# Reviewing a minibinder for a Thermoanaerobacter protein

A lone tryptophan stood out among the hydrophobic and charged side chains of the helical binding site on the target, a nucleotide modification associated domain-containing protein from Thermoanaerobacter thermohydrosulfuricus.

Target sequence: MNEMQISKQEEFGKTRIVEITDKHLYEEIVKELYDIYKRKNHDYGDSFSIVYKKFGLQSAVIRLWDKLLRLETLLNAEAQVDESIEDTLKDIANYAILTLMELKKSNKSYLQL

Starting binder, 75 residues: MSREELDREIDETIREVRESMEEIRREFPPARAQLAVRLLSIIESFLKEAKKDGDEAVFRELRDVFRSLVHNFRN

Backbone model:
Amino acid sequence: MNEMQISKQEEFGKTRIVEITDKHLYEEIVKELYDIYKRKNHDYGDSFSIVYKKFGLQSAVIRLWDKLLRLETLLNAEAQVDESIEDTLKDIANYAILTLMELKKSNKSYLQL
Amino acid sequence: MSREELDREIDETIREVRESMEEIRREFPPARAQLAVRLLSIIESFLKEAKKDGDEAVFRELRDVFRSLVHNFRN
């Protein structure tokens, strides 16, 4: 487990260093999710949206359950699972974000500002 | 592709979905198989709607979702 080097306030701010590390981890993960979204946008966003437009939220639920099945399979597997678990969790998070995006687009309040 | 070709490809995919459900029920305990079979059943229903509407783009994406689900369940 490799935490990123954040701050050199080590001697006086142990509690402060932990708080910085947690905030940094959260921000780093969000950045990774966005980088995945940008890299996969053609397949990820277009594919998701095409099915969502026709079948709505049920199609999003299927995508999420597919990834949960993947996690169960990985939990039953032996070696080299850590990277696959992280990739799967990131996909789950991005599908949730994509679903939120579709909900916001269909909400008249969002469009009217 | 022509509508007739699309219909044949969708029918083939529906058949593959049904075969996968049967295989999963046969090869895995009910507790593990139940969710996968339910999801495949919903995908079959969606494929039938895509066929009714002649929607090639939706069909191609549904086929990919089906193949991903079987792969992710088995591997």

All structures and outcomes described here were predicted by computation, and none was measured.

The starting binder met the target through its second and third helices. The second ran from target W65 past I62 to F55 and K54, while the third reached from target S47 across R63 and D66 to T73. Each candidate was made from, and compared with, the best design up to that point, called the working design.

## L to R at position 39

Replacing L with R at position 39 was predicted to improve binding, and this candidate became the working design. Both side chains lay against target W65 from the second helix. Arginine can rest its long chain and flat charged end on an aromatic ring, which may have helped. Contacts also shifted elsewhere, with binder E61 trading a hydrogen bond to target S47 for a salt bridge to target R63.

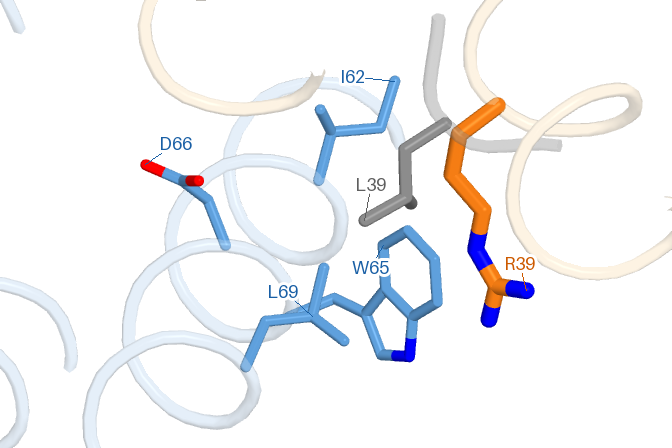
L to R at position 39, with the old side chain gray, the new one orange, and target I62, W65, D66 and L69 blue. Only one of the repeated predictions is pictured each time, with dashes for its possible hydrogen bonds; some don't hold up in repeat predictions, and the text doesn't count them.

## V to F at position 58

The candidate with V to F at position 58 ranked far worse and was dropped. The valine, early in the third helix, had nestled against target K54 and F55. With phenylalanine, the binder could not be placed reliably, so no new contacts could be read. The ring may have been too bulky for the space.

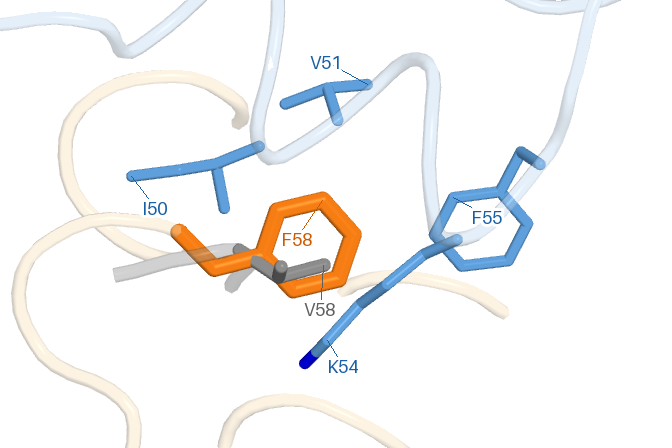
V to F at position 58, with target I50, V51, K54 and F55.

## L to Q at position 35 and R to M at position 39

Together, L to Q at position 35 and R to M at position 39 ranked better, and both were carried forward. Each position touched target W65 before and after. Flexible methionine can mould itself to a ring, and glutamine can keep contact while offering a polar tip to water. Either could have helped, but their contributions were not separated.

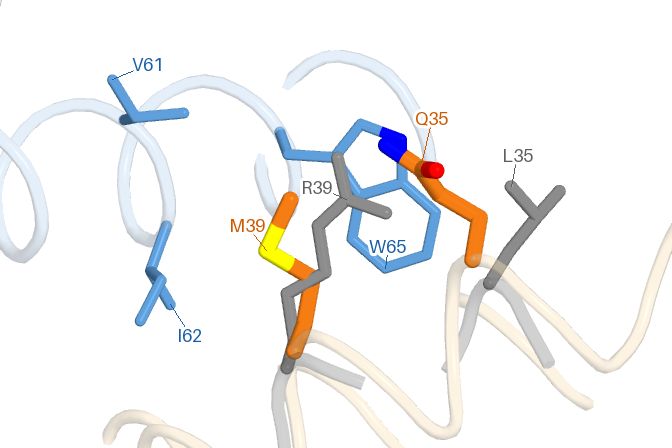
L to Q at position 35 and R to M at position 39, with target V61, I62 and W65.

## N to F at position 72

N to F at position 72 was predicted to impair binding severely, so the asparagine stayed. Near the end of the third helix, it had formed a hydrogen bond with target D66 and touched target L69 and R70. Phenylalanine kept the latter contacts and leaned on target T73, but could not bond to the aspartate. The added surface apparently did not compensate for that loss.

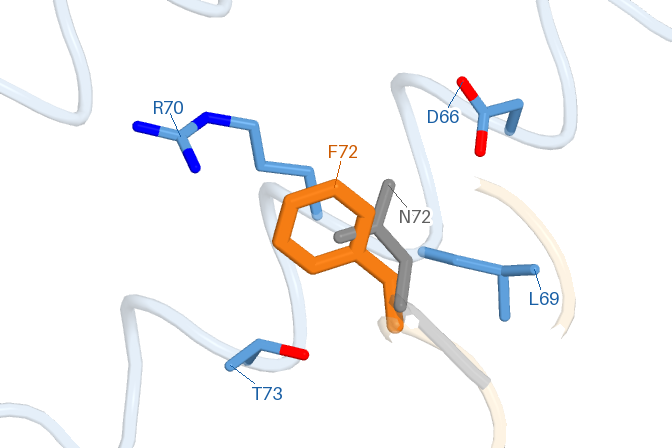
N to F at position 72, with target D66, L69, R70 and T73.

## M to E at position 39 and V to L at position 58

Combining M to E at position 39 with V to L at position 58 ranked far worse, and neither was kept. Glutamate still met target W65, although a negative charge is a poor partner for an aromatic face. Leucine retained valine's contacts with target K54 and F55 and also reached I50 and V51, possibly crowding them. Either replacement could have caused the decline.

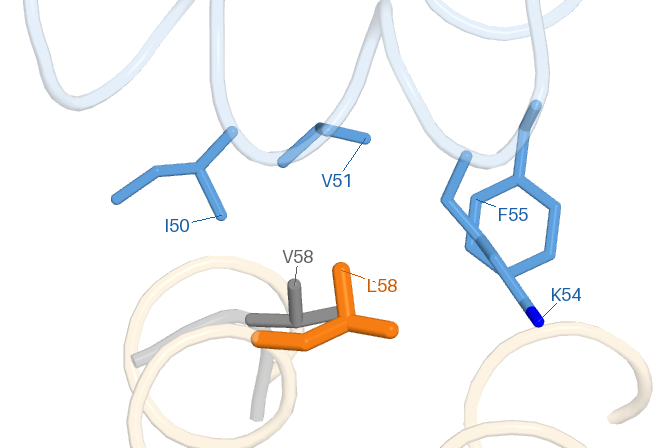
V to L at position 58, with target I50, V51, K54 and F55.

## E to R at position 61

With E to R at position 61, the candidate ranked far worse and was set aside. Both side chains rested against target S47 and V51 from the third helix, but only glutamate formed a salt bridge with target R63. Putting a positive charge near that arginine probably turned an attraction into a repulsion.

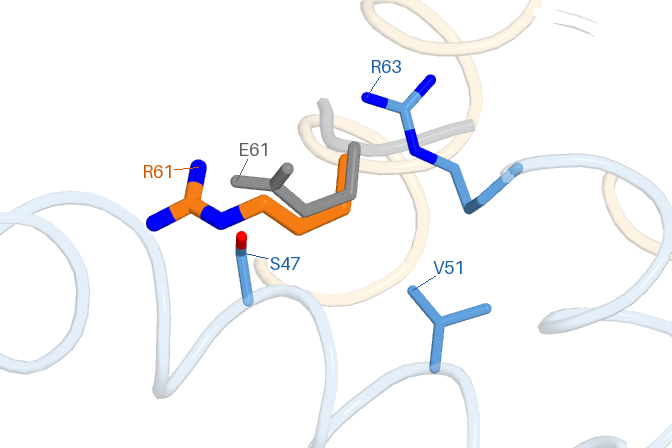
E to R at position 61, with target S47, V51 and R63.

## F to Y at position 73

F to Y at position 73 was predicted to impair binding, and the working design kept phenylalanine. Either ring, at the end of the third helix, sat against target L69, so the contacts did not explain the result. One possibility was that tyrosine's hydroxyl entered nonpolar surroundings without finding a partner.

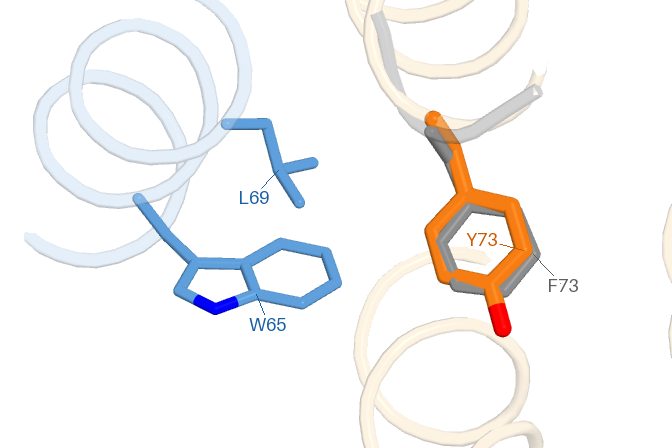
F to Y at position 73, with target W65 and L69.

## N to Y at position 72

The replacement of N to Y at position 72 ranked worse and was not adopted. Tyrosine lay against target L69, R70 and T73 and made a hydrogen bond to R70, but asparagine's bond to target D66 disappeared. The new bond may have made the setback smaller than with phenylalanine, yet both results suggested that the link to the aspartate mattered.

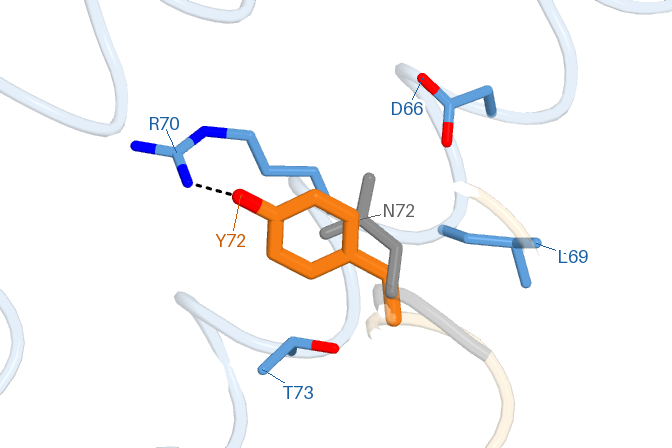
N to Y at position 72, with target D66, L69, R70 and T73.

## F to H at position 46 and D to K at position 55

A candidate carrying F to H at position 46 and D to K at position 55 ranked worse and was discarded. In the second helix, phenylalanine had covered target F55, Q58 and S59. Histidine stayed against F55 and bonded to Q58, but no longer reached S59. In the binder's loop, aspartate had grazed target K54, whereas lysine made no lasting contact. Reduced nonpolar cover or neighbouring positive charges could each have contributed.

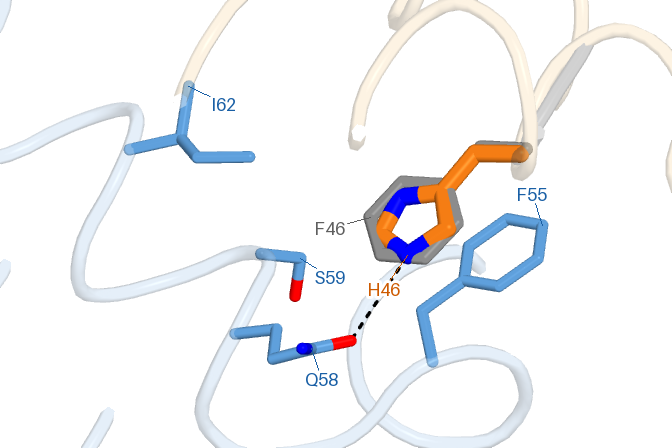
F to H at position 46, with target F55, Q58, S59 and I62.

## V to M at position 65

V to M at position 65 was predicted to improve binding and entered the working design. From the middle of the third helix, valine had reached only target R63. Methionine kept that contact and extended to target V51 and I62, plausibly filling hydrophobic space that the shorter, branched side chain had left open. Nearby, binder V58 gained contact with target I50, and binder E61 regained its hydrogen bond to target S47.

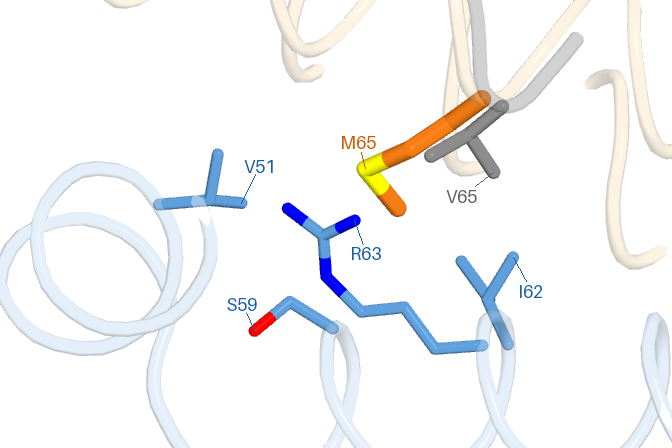
V to M at position 65, with target V51, S59, I62 and R63.

## E to T at position 61 and S to T at position 68

Pairing E to T at position 61 with S to T at position 68 ranked worse, leaving the working design unchanged. Binder T61 still touched target S47 and V51 but lacked glutamate's hydrogen bond to S47. Further along the third helix, binder T68 only brushed target D66, to which serine had bonded. Either lost bond could have mattered, and keeping a hydroxyl at position 68 had not preserved the interaction.

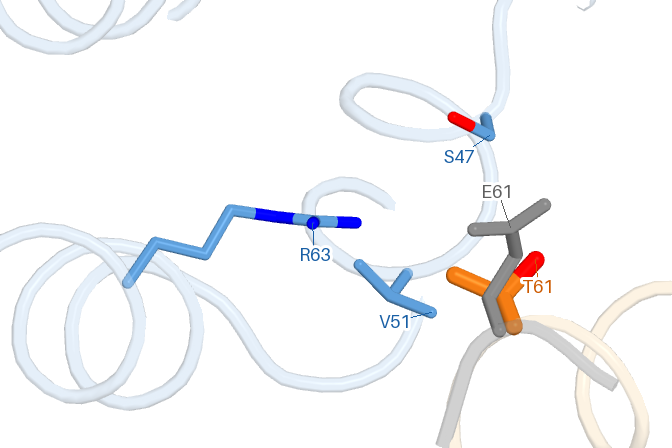
E to T at position 61, with target S47, V51 and R63.

## E to A at position 22

After E to A at position 22, the candidate ranked about the same and was not carried forward. Neither side chain made lasting contact with the target from the first helix, which fitted the neutral outcome. A salt bridge reappeared between binder E61 and target R63 without evident benefit.

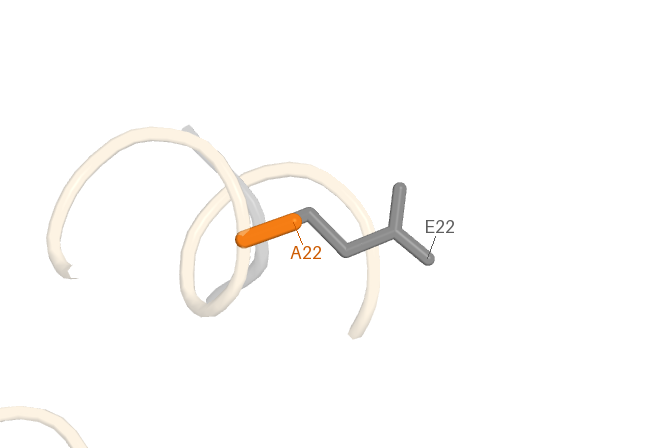
E to A at position 22, with no target residue near enough to be drawn.

## R to E at position 25

R to E at position 25 left predicted binding essentially unchanged, and arginine was retained. This position also lay in the first helix, where neither residue engaged the target, probably explaining why a charge reversal was tolerated. The bridge from binder E61 to target R63 appeared here too.

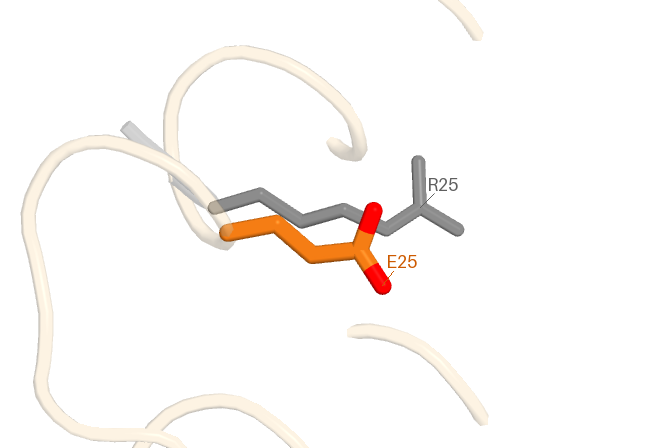
R to E at position 25, with no target residue within drawing distance.

## F to L at position 28 and E to K at position 49

Made together, F to L at position 28 and E to K at position 49 were predicted to impair binding, and both were dropped. Loop position 28 had no persistent target contact in either form, while position 49 in the second helix touched target F55 in both. Elsewhere, binder A36 and L69 lost contact with target W65, while binder R32 and D55 gained salt bridges to target E72 and K54, respectively. The binder may have settled differently, but the cause could not be assigned to one replacement.

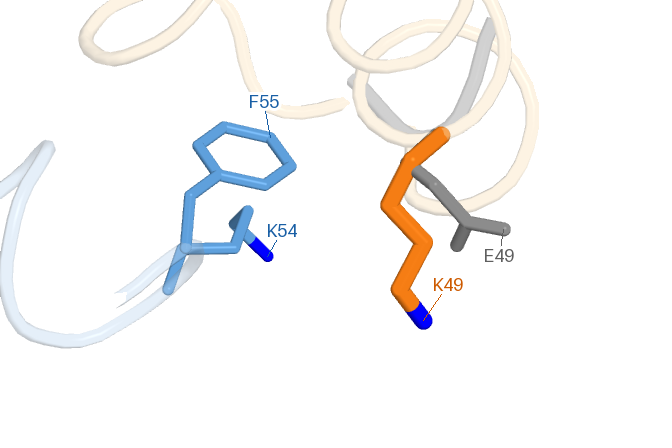
E to K at position 49, with target K54 and F55.

## L to K at position 69

L to K at position 69 ranked far worse, so leucine remained. From the third helix, it had pressed against target W65 and made a backbone hydrogen bond with target D66. Lysine lost both and touched the target's own L69 instead, while binder A36 also parted from the tryptophan. Introducing a charge into this hydrophobic cluster probably disturbed its fit.

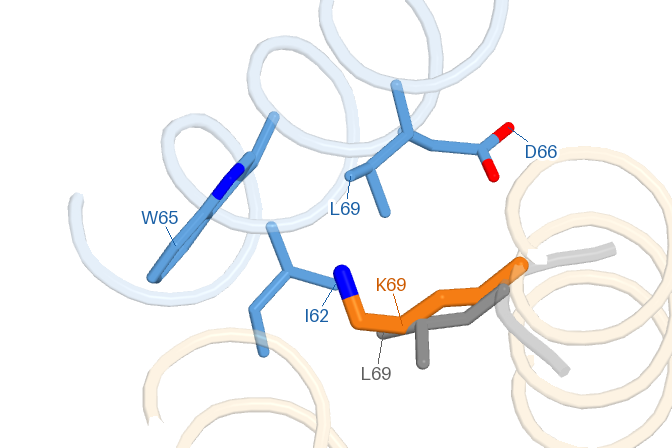
L to K at binder position 69, with target I62, W65, D66 and L69.

## V to M at position 58 and M to S at position 65

The combination of V to M at position 58 and M to S at position 65 was predicted to impair binding greatly and was rejected. Binder M58 added target V51 to valine's contacts with I50, K54 and F55. Binder S65 merely skimmed target I62, where methionine had spanned V51, I62 and R63. Emptying that space was a plausible cause, although crowding at position 58 could also have contributed.

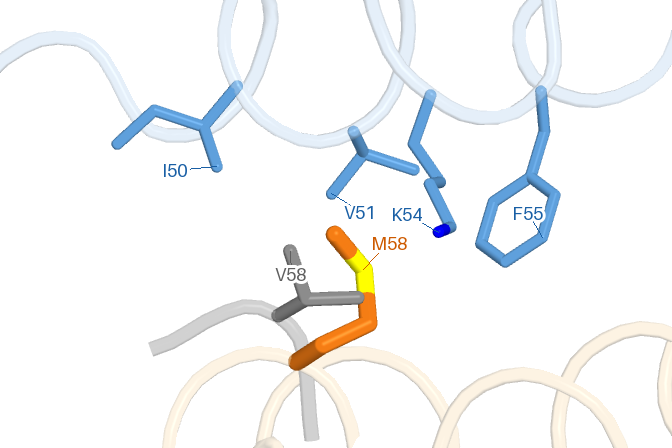
V to M at position 58, with target I50, V51, K54 and F55.

## S to Y at position 68

With S to Y at position 68, the candidate ranked worse, and serine was kept. Its hydrogen bond to target D66 gave way to a glancing contact from tyrosine, and binder N72 lost contact with target R70. The large ring probably carried its hydroxyl too far from the helix to meet the aspartate.

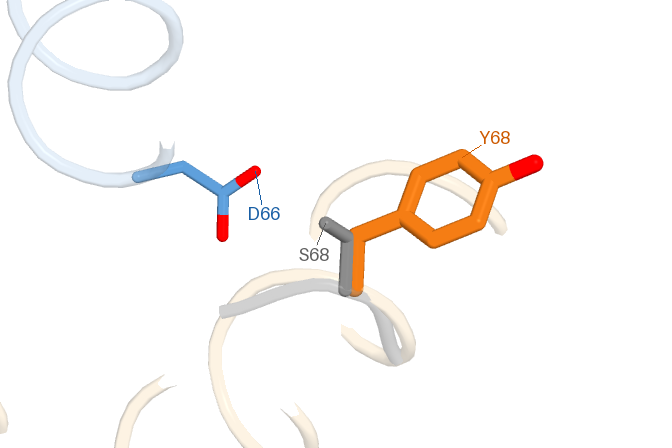
S to Y at position 68, with target D66.

## The final design and what the target favored

The best design overall carried L to Q at position 35, L to M at position 39 and V to M at position 65. It ranked far better than the start, and its interface was predicted with confidence.

Final sequence: MSREELDREIDETIREVRESMEEIRREFPPARAQQAVRMLSIIESFLKEAKKDGDEAVFRELRDMFRSLVHNFRN

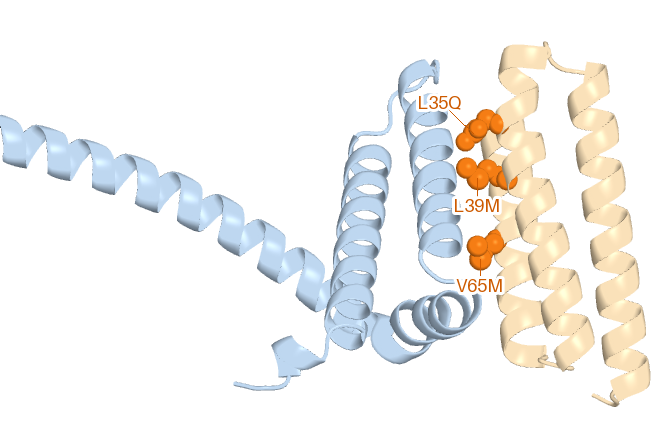
The whole final complex, with the target pale blue, the binder pale orange and the side chains that differ from the start shown as orange spheres.

The predictions favored a largely uncharged surface around target W65 and I62, supplied by binder Q35, A36, M39, I42, I43 and L69. Arginine was accommodated at position 39, whereas lysine at position 69 was strongly disfavored. Position 65 did best with a long, flexible, nonpolar side chain reaching target V51 and I62, and position 73 favored phenylalanine over tyrosine.

Around target F55, the favored binder kept F46, E49, L62 and a compact V58, with binder D53 bridging to target K54. Every candidate that enlarged position 58 ranked far worse, although only phenylalanine was tested alone.

Along the polar part of the site, the predictions favored glutamate at binder position 61 near target S47 and R63, and small hydrogen-bond donors, binder S68 and N72, facing target D66. They argued against a positive charge at position 61 and aromatic rings at positions 68 and 72, and showed no advantage from the replacements tried in the first helix.